Target, RNA polymerase subunit sigma-24 from Lentisphaerota (possibly a single domain of it): METQSTETAALQEKAGNGEMTEIVSVIREREAPLLRYASRLIRDSDGAKDIVQEVFIRYVRISQTEDKGRIENLPAWLYRVTRNLCLDHLKSKRVQLEIPIDEKIADFAGTDQPDRTFEKKEAMLLARKKIMELEPRDREIVVLKIEHGRSYKEIAEIMGISVTNVGFILHTAMKKLVKEFNAEAKGK

Starting minibinder: MKEYIDRARALREEFEAGGGETEEAVKEFTRKAKPLIDEFERALEEVDDEKEADQAVFEFAKGLKIP

Co-folded model of the target and the binder:
Amino acid sequence: METQSTETAALQEKAGNGEMTEIVSVIREREAPLLRYASRLIRDSDGAKDIVQEVFIRYVRISQTEDKGRIENLPAWLYRVTRNLCLDHLKSKRVQLEIPIDEKIADFAGTDQPDRTFEKKEAMLLARKKIMELEPRDREIVVLKIEHGRSYKEIAEIMGISVTNVGFILHTAMKKLVKEFNAEAKGK
Amino acid sequence: MKEYIDRARALREEFEAGGGETEEAVKEFTRKAKPLIDEFERALEEVDDEKEADQAVFEFAKGLKIP
């Protein structure tokens, strides 16, 4: 489903409920981040668009039913549904999960982390390469934290793992990066 | 939350002081860590500030060093 036309949005506002205004606002805010996330998971831009469209269809349906209060954390819910549909897509195509990383995610690494060692200038230049060496699931957790700014609790809900596991995976990933940076510094 | 982080560090220190990574020591560490993790996650539900919660999880995971 494409972005809503101006005429459709006006008709929904004319129906006079704050629920529709809220729904439109959520779609406008969340569509681009969800598309970026889906695109990293499946590497199929048309497939990613179809998946995000389905996510919002499900969101609208729940918002218009008696179940609208069941979403306790909307961003986490949106990412979780997106992730599940992406994994189904990959399974149907027999493709392994791969998470590409670009310069902007490496530039943001460490700014939201309590451990500041990742902020060293040379470590940041190398961070992209080292993040790509992680297993795909661990790299996905890094993407959710660094690129998408999700909290540990949200990542736990999205990935279906415990919050302490998220903490351990992120700590282990940062420890690997620091270890490799120190080895290169000493080798030069 | 500091209480749980301190307990995690103490448990890790106890494990390391006992000579470390035998299969028996790892099993005992895991057995003791399980209820501590459960208590921590329950207490974490009461922490509303996202940055405070993230910091607590980071310090807990760092202190316990779960494989």
């Amino acid at each position: 489903m494409e972005t809503q036309s101006t005429e459709t949005a006006a008709l929904q506002e004319k129906a006079g409920n704050g629920e529709m205004t809220e729904i439109v606002s959520v779609i406008r805010e969340r569509e681009a981040p969800l598309l970026r996330y889906a695109s990293r998971l499946i590497r199929d831009s048309d497939g990613a668009k179809d998946i995000v469209q389905e996510v919002f269809i499900r969101y609208v349906r729940i918002s218009q039913t008696e179940d609208k209060g069941r979403i306790e954390n909307l961003p986490a819910w949106l990412y979780r549904v997106t992730r599940n549909l992406c994994l189904d897509h990959l399974k149907s195509k027999r493709v392994q999960l791969e998470i590409p990383i670009d310069e902007k995610i490496a530039d943001f690494a460490g700014t939201d982390q309590p451990d500041r060692t990742f902020e060293k200038k040379e470590a940041m230049l190398l961070a992209r390469k080292k993040i790509m060496e992680l297993e795909p699931r661990d790299r996905e957790i890094v993407v959710l934290k660094i690129e998408h700014g999700r909290s540990y609790k949200e990542i736990a809900e999205i990935m279906g793992i415990s919050v302490t596991n998220v903490g351990f995976i992120l700590h282990t990933a940062m420890k690997k990066l620091v270890k490799e940076f120190n080895a290169e510094a000493k080798g030069k | 939350m500091k209480e749980y982080i301190d307990r995690a560090r103490a448990l890790r220190e106890e494990f390391e002081a006992g000579g470390g990574e035998t299969e028996e020591a790892v099993k005992e560490f895991t057995r003791k860590a399980k209820p501590l993790i459960d208590e921590f996650e329950r207490a974490l539900e009461e922490v509303d500030d996202e940055k405070e919660a993230d910091q607590a999880v980071f310090e807990f995971a760092k202190g316990l060093k779960i494989p």

The site lay mainly on the target's helices, at Lys145, Tyr152, Lys153, Glu154, Val163, Thr164, Gly167, Phe168, His171 and Lys175, with Asn73, Ser151 and Ser162 in loops. The binder faced it with helices 2 and 3 and the loop following each. Throughout, residues numbered up to 67 belong to the binder, and those with higher numbers to the target. All structures and changes in binding were computed, and none was confirmed by measurement. The starting binder served as the first lead.

## Design 1: Phe58Tyr

The predicted effect of Phe58Tyr on binding was detrimental. Phe58, in helix 3, only grazed the target's Tyr152 and His171. Tyrosine kept the former contact and formed no hydrogen bond with the target, while binder Ile37 gained packing against Phe168. These small shifts did not explain the loss.

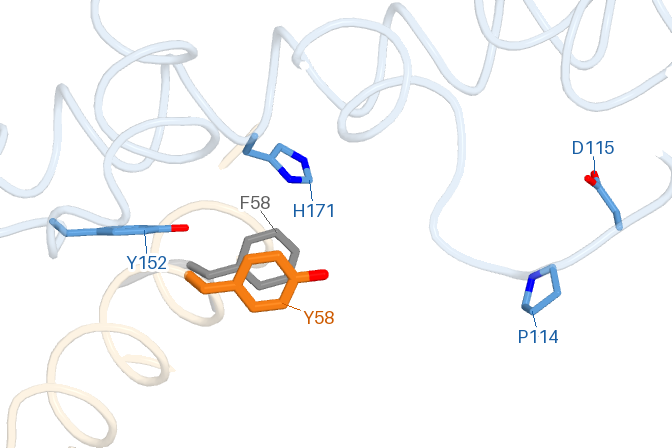
Phe58Tyr near target Tyr152 and His171, with the old side chain in gray, the new in orange and target residues in blue. The close-ups each come from a single predicted structure, whose polar contacts are dashed; the text goes by what most predictions agree on, which may be fewer bonds.

## Design 2: Glu41Thr

Glu41Thr was flagged for a large predicted loss of affinity. From helix 2, Glu41 lay against the target's Thr164 and hydrogen-bonded to both its side chain and its backbone. The variant could not be placed reliably on the target, probably because the short, neutral threonine could not reproduce those bonds.

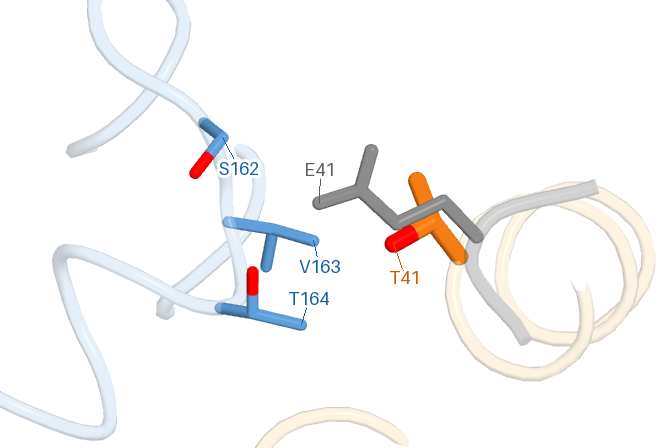
Glu41Thr with target Ser162, Val163 and Thr164.

## Design 3: Arg31Glu, Lys62Leu, Lys65Leu, Ile66Ala

In terms of modelled binding, Arg31Glu, Lys62Leu, Lys65Leu and Ile66Ala together were a long step backward from the current lead. Arg31 had no persistent target contact, but Lys62 in helix 3 rested on His171, and in the terminal loop Ile66 packed against Phe168 while Lys65 brushed it. No dependable complex emerged, and the substitution responsible could not be identified.

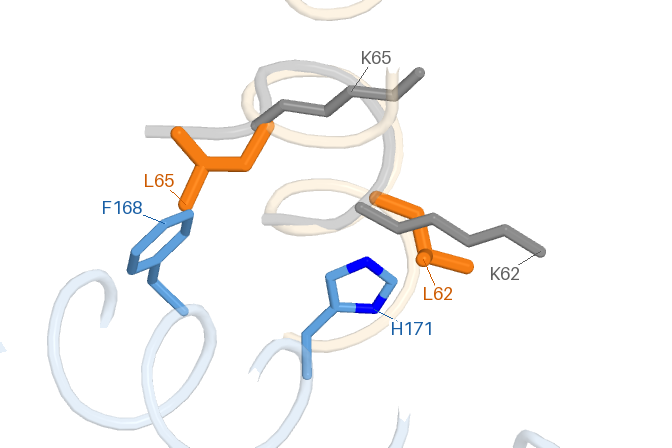
Lys62Leu and Lys65Leu, overlaid on the earlier pose, with target Phe168 and His171.

## Design 4: Ala61Thr

Grafting Ala61Thr onto the current lead improved its predicted grip. Ala61, in helix 3, sat against the target's Gly167 and Phe168, and threonine retained both while also reaching Thr164. Because glycine has no side chain, it presumably left a shallow hollow that threonine filled more fully. This design became the current lead.

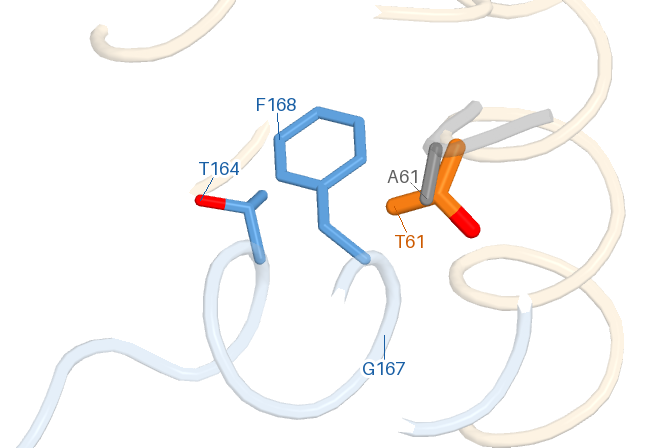
Ala61Thr with target Thr164, Gly167 and Phe168.

## Design 5: Ile37Ala

The binder was next changed by Ile37Ala, and predicted binding was impaired. Ile37 in helix 2 had packed against the target's Thr164, which alanine scarcely reached. The larger nonpolar side chain probably helped to bury the threonine's methyl group.

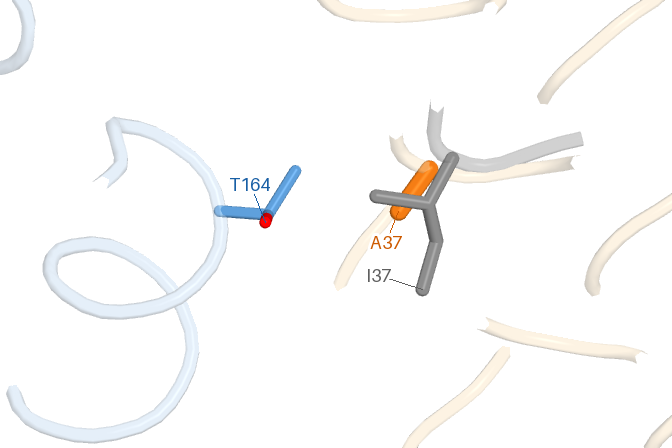
Ile37Ala with target Thr164.

## Design 6: Glu41Asp, Glu50Pro, Glu52Ser, Phe60Leu

With Glu41Asp, Glu50Pro, Glu52Ser and Phe60Leu, computed binding worsened sharply. Asp41, one methylene shorter than glutamate, still hydrogen-bonded to Thr164 but lost the backbone bond and the packing. In helix 3, Pro50 gave up a hydrogen bond to Ser151, Leu60 only skimmed Thr164, and position 52 stayed out of contact. Binder Lys65 gained a hydrogen bond to Thr172, while Ile66 left Phe168. Looser contact around Thr164 was a plausible cause, though not an isolated one.

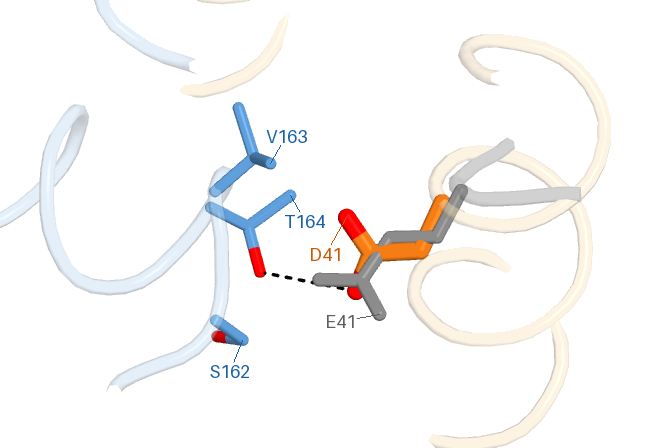
Glu41Asp with target Ser162, Val163 and Thr164.

## Design 7: Thr61Pro

The effect of Thr61Pro on modelled binding was strongly detrimental. Proline kept none of the threonine's contacts with Thr164, Gly167 and Phe168. Although binder Lys62 now met Phe168, packing was also lost between Ile37 and Thr164, Leu44 and Lys153, and Ile66 and Phe168. Proline cannot donate a backbone hydrogen bond and may have distorted helix 3, which would account for such widespread losses.

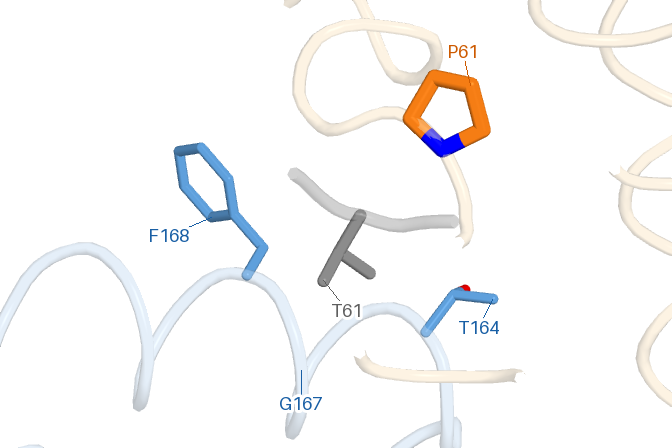
Thr61Pro with target Thr164, Gly167 and Phe168.

## Design 8: Ile37Leu, Leu44Ala, Phe58Leu, Ile66Lys

The combination of Ile37Leu, Leu44Ala, Phe58Leu and Ile66Lys was flagged for a large predicted drop in affinity. In the lead, Leu44 of helix 2 lay against Lys153 and Val163, Ile37 against Thr164, and Ile66 against Phe168, with Phe58 marginally touching Tyr152. The variant's position was unresolved, perhaps because several nonpolar contacts were disturbed at once.

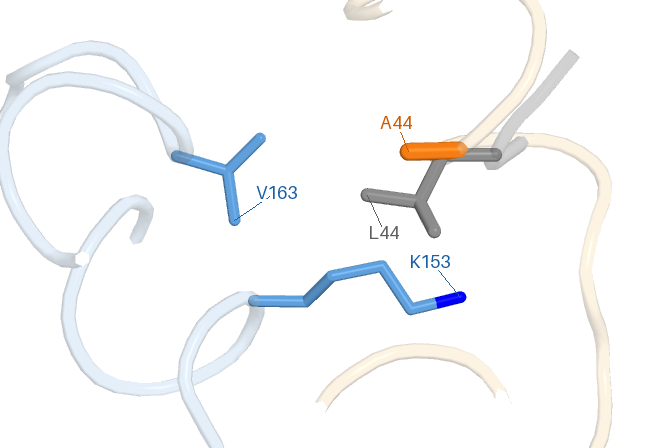
Leu44Ala with target Lys153 and Val163.

## Design 9: Thr61Met

In predicted binding, Thr61Met was a step backward from the current lead. Methionine preserved the contacts with Thr164, Gly167 and Phe168 and extended to His171, and binder Glu50 gained a hydrogen bond to Asn73. However, Leu44 no longer packed on Lys153, Phe60 on Thr164, or Lys62 on His171. The longer side chain appeared to overfill the space that had suited threonine, displacing its neighbors.

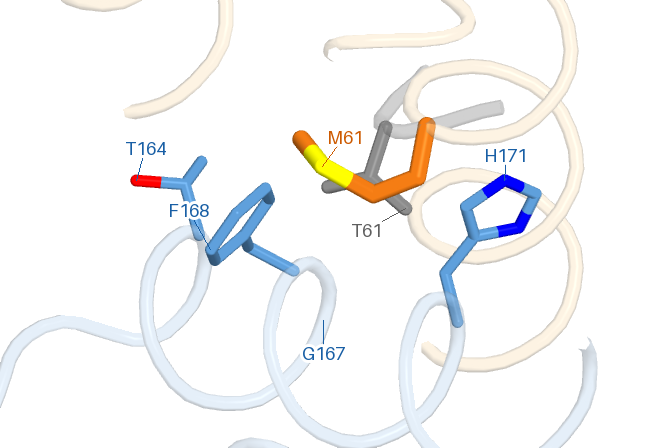
Thr61Met with target Thr164, Gly167, Phe168 and His171.

## Design 10: Lys65Ala

Introducing Lys65Ala tightened the current lead's modelled grip. Lys65, in the terminal loop, had placed its positive charge near the target's Lys175. Alanine removed that pairing and settled against His171, although binder Ile66 lost its packing on Phe168. Relief of repulsion and the new contact probably outweighed that loss. This design became the current lead, carrying Thr61 and Ala65.

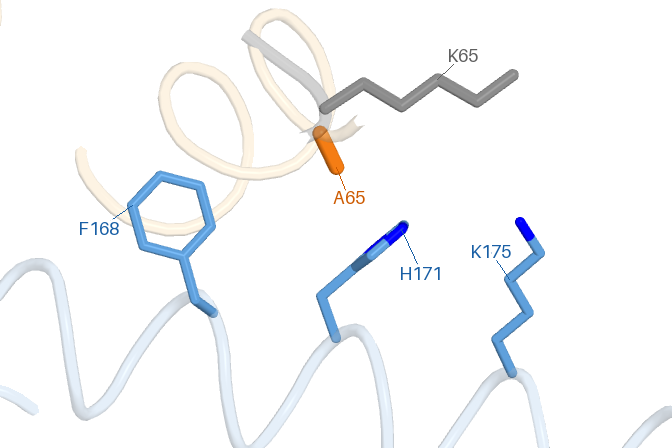
Lys65Ala with target Phe168, His171 and Lys175.

## Design 11: Glu41Tyr

The binder was then altered by Glu41Tyr, and a severe impairment of binding was predicted. Glu41 had been packed against Val163 and Thr164 while hydrogen-bonding to the latter, whereas the tyrosine variant gave no trustworthy complex. Since both a smaller and a larger residue had fared badly, the position seemed to depend on a carboxylate with glutamate's reach.

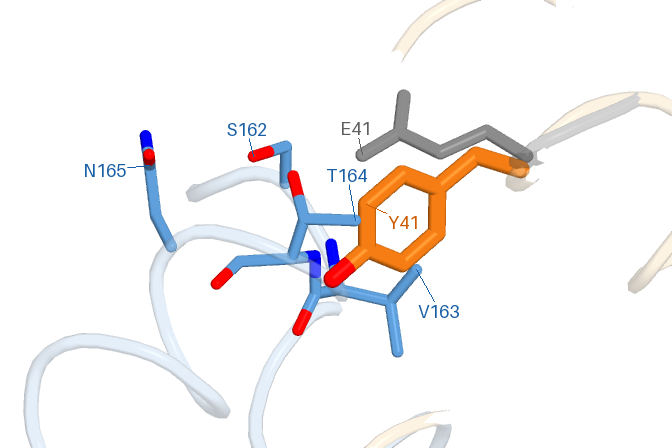
Glu41Tyr, overlaid on the earlier pose, with target Ser162, Val163, Thr164 and Asn165.

## Design 12: Val26Arg, Glu41Asp, Glu50Ile, Ala53Ser

Predicted binding with Val26Arg, Glu41Asp, Glu50Ile and Ala53Ser worsened greatly. Val26 had made no lasting target contact, Glu50 had rested on Ser151 near the like-charged Glu154, and Ala53 had grazed Lys153. The variant could not be positioned with confidence. Shortening Glu41 at Thr164 was again a likely contributor, but the other substitutions could not be excluded.

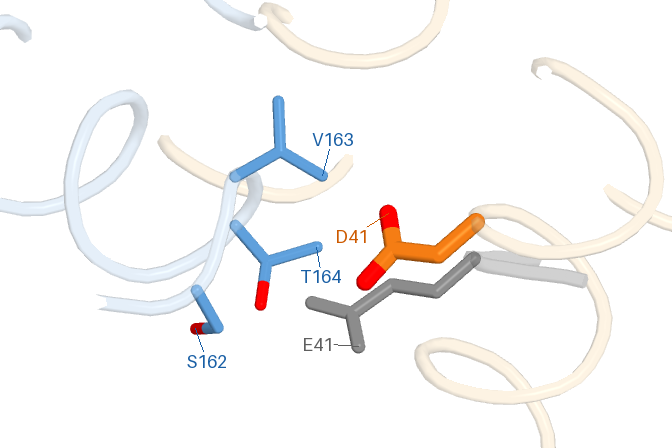
Glu41Asp, overlaid on the earlier pose, with target Ser162, Val163 and Thr164.

## Design 13: Glu50Arg, Asp54Thr, Phe60Asp, Ala65Val

The joint effect of Glu50Arg, Asp54Thr, Phe60Asp and Ala65Val on computed binding was highly detrimental. Asp54, in helix 3, had formed a salt bridge with Lys145, hydrogen-bonded to the backbone of Tyr152 and packed against Ser151 and Tyr152. Threonine lacked the charge for that bridge, Asp60 put a charge where a ring had covered Thr164, and Val65 added bulk beside His171. No reliable complex was obtained, so any benefit of Arg50 near the acidic Glu154 remained unknown.

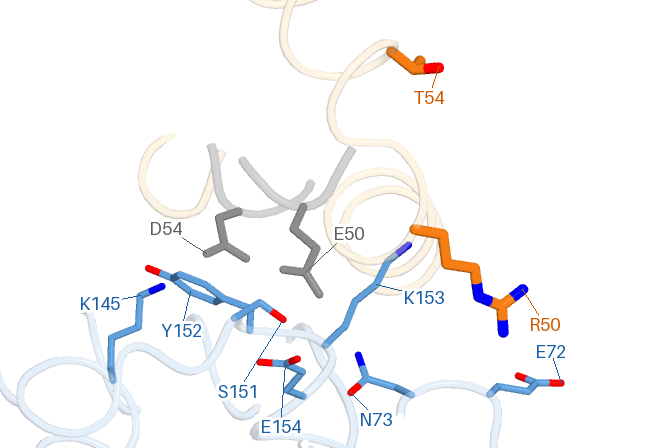
Asp54Thr and Glu50Arg, overlaid on the earlier pose, with target Lys145, Ser151, Tyr152 and Glu154.

## Design 14: Glu45Gln, Val47Tyr, Phe58Val, Lys62Ala

Together, Glu45Gln, Val47Tyr, Phe58Val and Lys62Ala were flagged for a major loss of predicted affinity. Gln45 still brushed Lys153, and Tyr47, in the loop between helices 2 and 3, kept the backbone hydrogen bond to it. Val58 packed more closely on Tyr152, while Ala62 largely withdrew from His171. These modest changes did not account for the size of the decline.

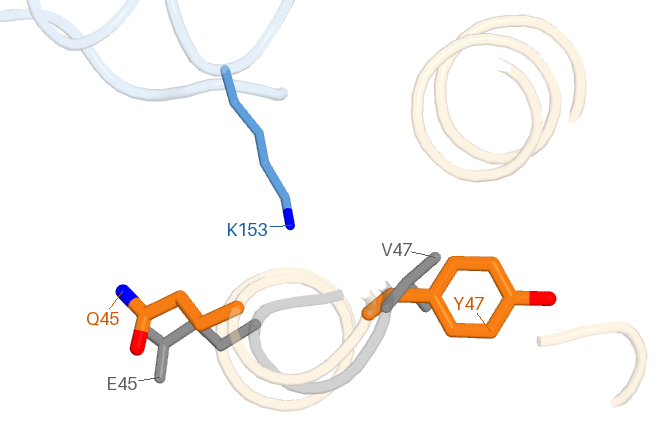
Val47Tyr and Glu45Gln with target Lys153.

## Design 15: Glu41Leu, Asp54Glu, Phe60Asn, Ala65Val

For modelled binding, Glu41Leu, Asp54Glu, Phe60Asn and Ala65Val amounted to a large step backward. Leucine's side chain could not hydrogen-bond to Thr164 as Glu41 had, and Asn60 replaced the ring beside that same residue. Glu54 kept its charge but lengthened the group facing Lys145 and Tyr152, and Val65 enlarged the residue at His171. With no credible placement on the target, these effects could not be separated.

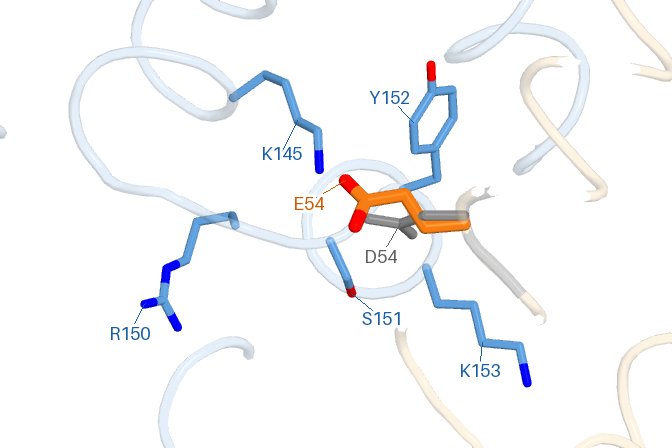
Asp54Glu, overlaid on the earlier pose, with target Lys145, Ser151, Tyr152 and Lys153.

## Design 16: Leu44Gln

Placing Leu44Gln in the current lead loosened its predicted grip. Glutamine retained the backbone hydrogen bond to Lys153 and the contact with Val163, but no longer packed against Lys153. A polar amide was probably a poorer partner than leucine for the aliphatic stem of that lysine.

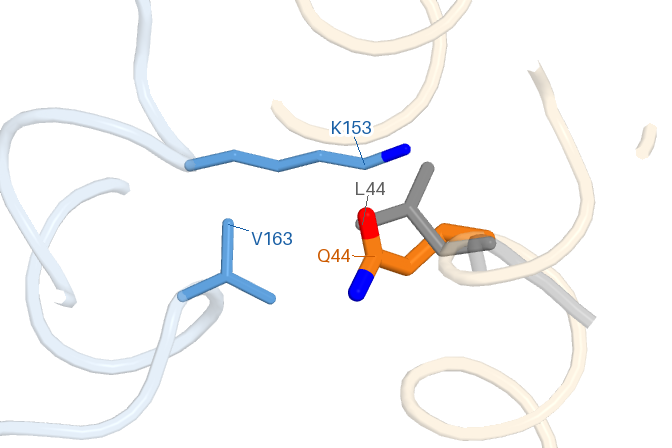
Leu44Gln with target Lys153 and Val163.

## Design 17: Val26Arg, Asp38Ala, Glu45Ala, Ile66Leu

The binder was changed by Val26Arg, Asp38Ala, Glu45Ala and Ile66Leu, and predicted binding was enhanced. Positions 26 and 38 in helix 2 stayed clear of the target, and Ala45 grazed Lys153 as glutamate had. In the terminal loop, Leu66 made a faint new contact with Lys175. The contacts did not explain the gain. The alanines may have stabilized helix 2, but no substitution could be credited individually. This design became the current lead.

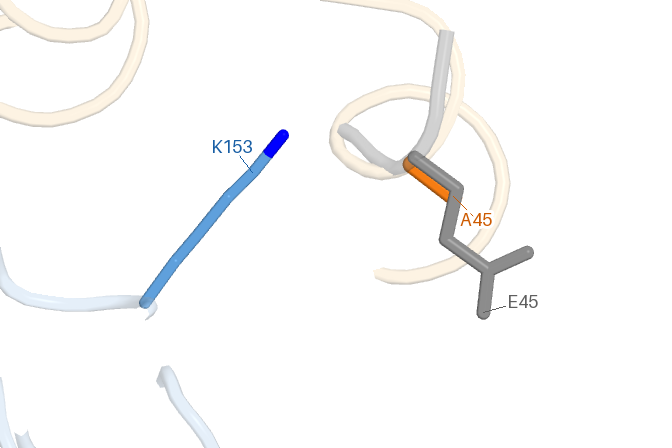
Glu45Ala with target Lys153.

Design 17 was the best overall, combining Val26Arg, Asp38Ala, Glu45Ala, Ala61Thr, Lys65Ala and Ile66Leu. It was predicted to bind far better than the starting binder, with a confidently modelled interface.

Final sequence: MKEYIDRARALREEFEAGGGETEEARKEFTRKAKPLIAEFERALAEVDDEKEADQAVFEFTKGLALP

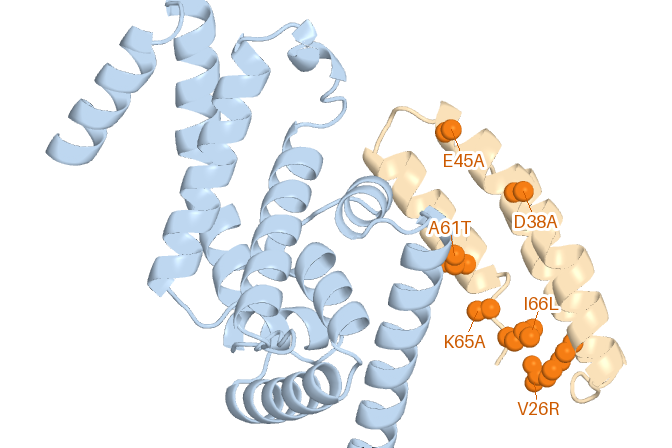
The final complex, with the target in pale blue, the binder in pale orange and side chains that differ from the start as orange spheres.

The predictions favored a binder that enclosed the target's Thr164, with glutamate at position 41 hydrogen-bonding to its side chain and backbone, and Ile37 and Phe60 supplying nonpolar cover. Every design that replaced Glu41 fared far worse. Leucine was preferred to glutamine at position 44, against Lys153 and Val163, while the backbones of residues 44 and 47 hydrogen-bonded to Lys153. Asp54 paired with Lys145 and the Tyr152 backbone, though it was only ever replaced alongside other residues. Val57, against Tyr152 and Val163, went untested.

Over Gly167 and Phe168, the predictions favored a compact side chain at position 61, where threonine outperformed alanine, methionine and proline. Beyond it, Leu64 covered Phe168 in the final model, and Lys62 and a small, neutral Ala65 rested on His171. The features to avoid, on these predictions, were lost hydrogen bonding or packing around Thr164, a polar residue at position 44, proline or a long side chain at position 61, and a positive charge at position 65 beside the target's Lys175.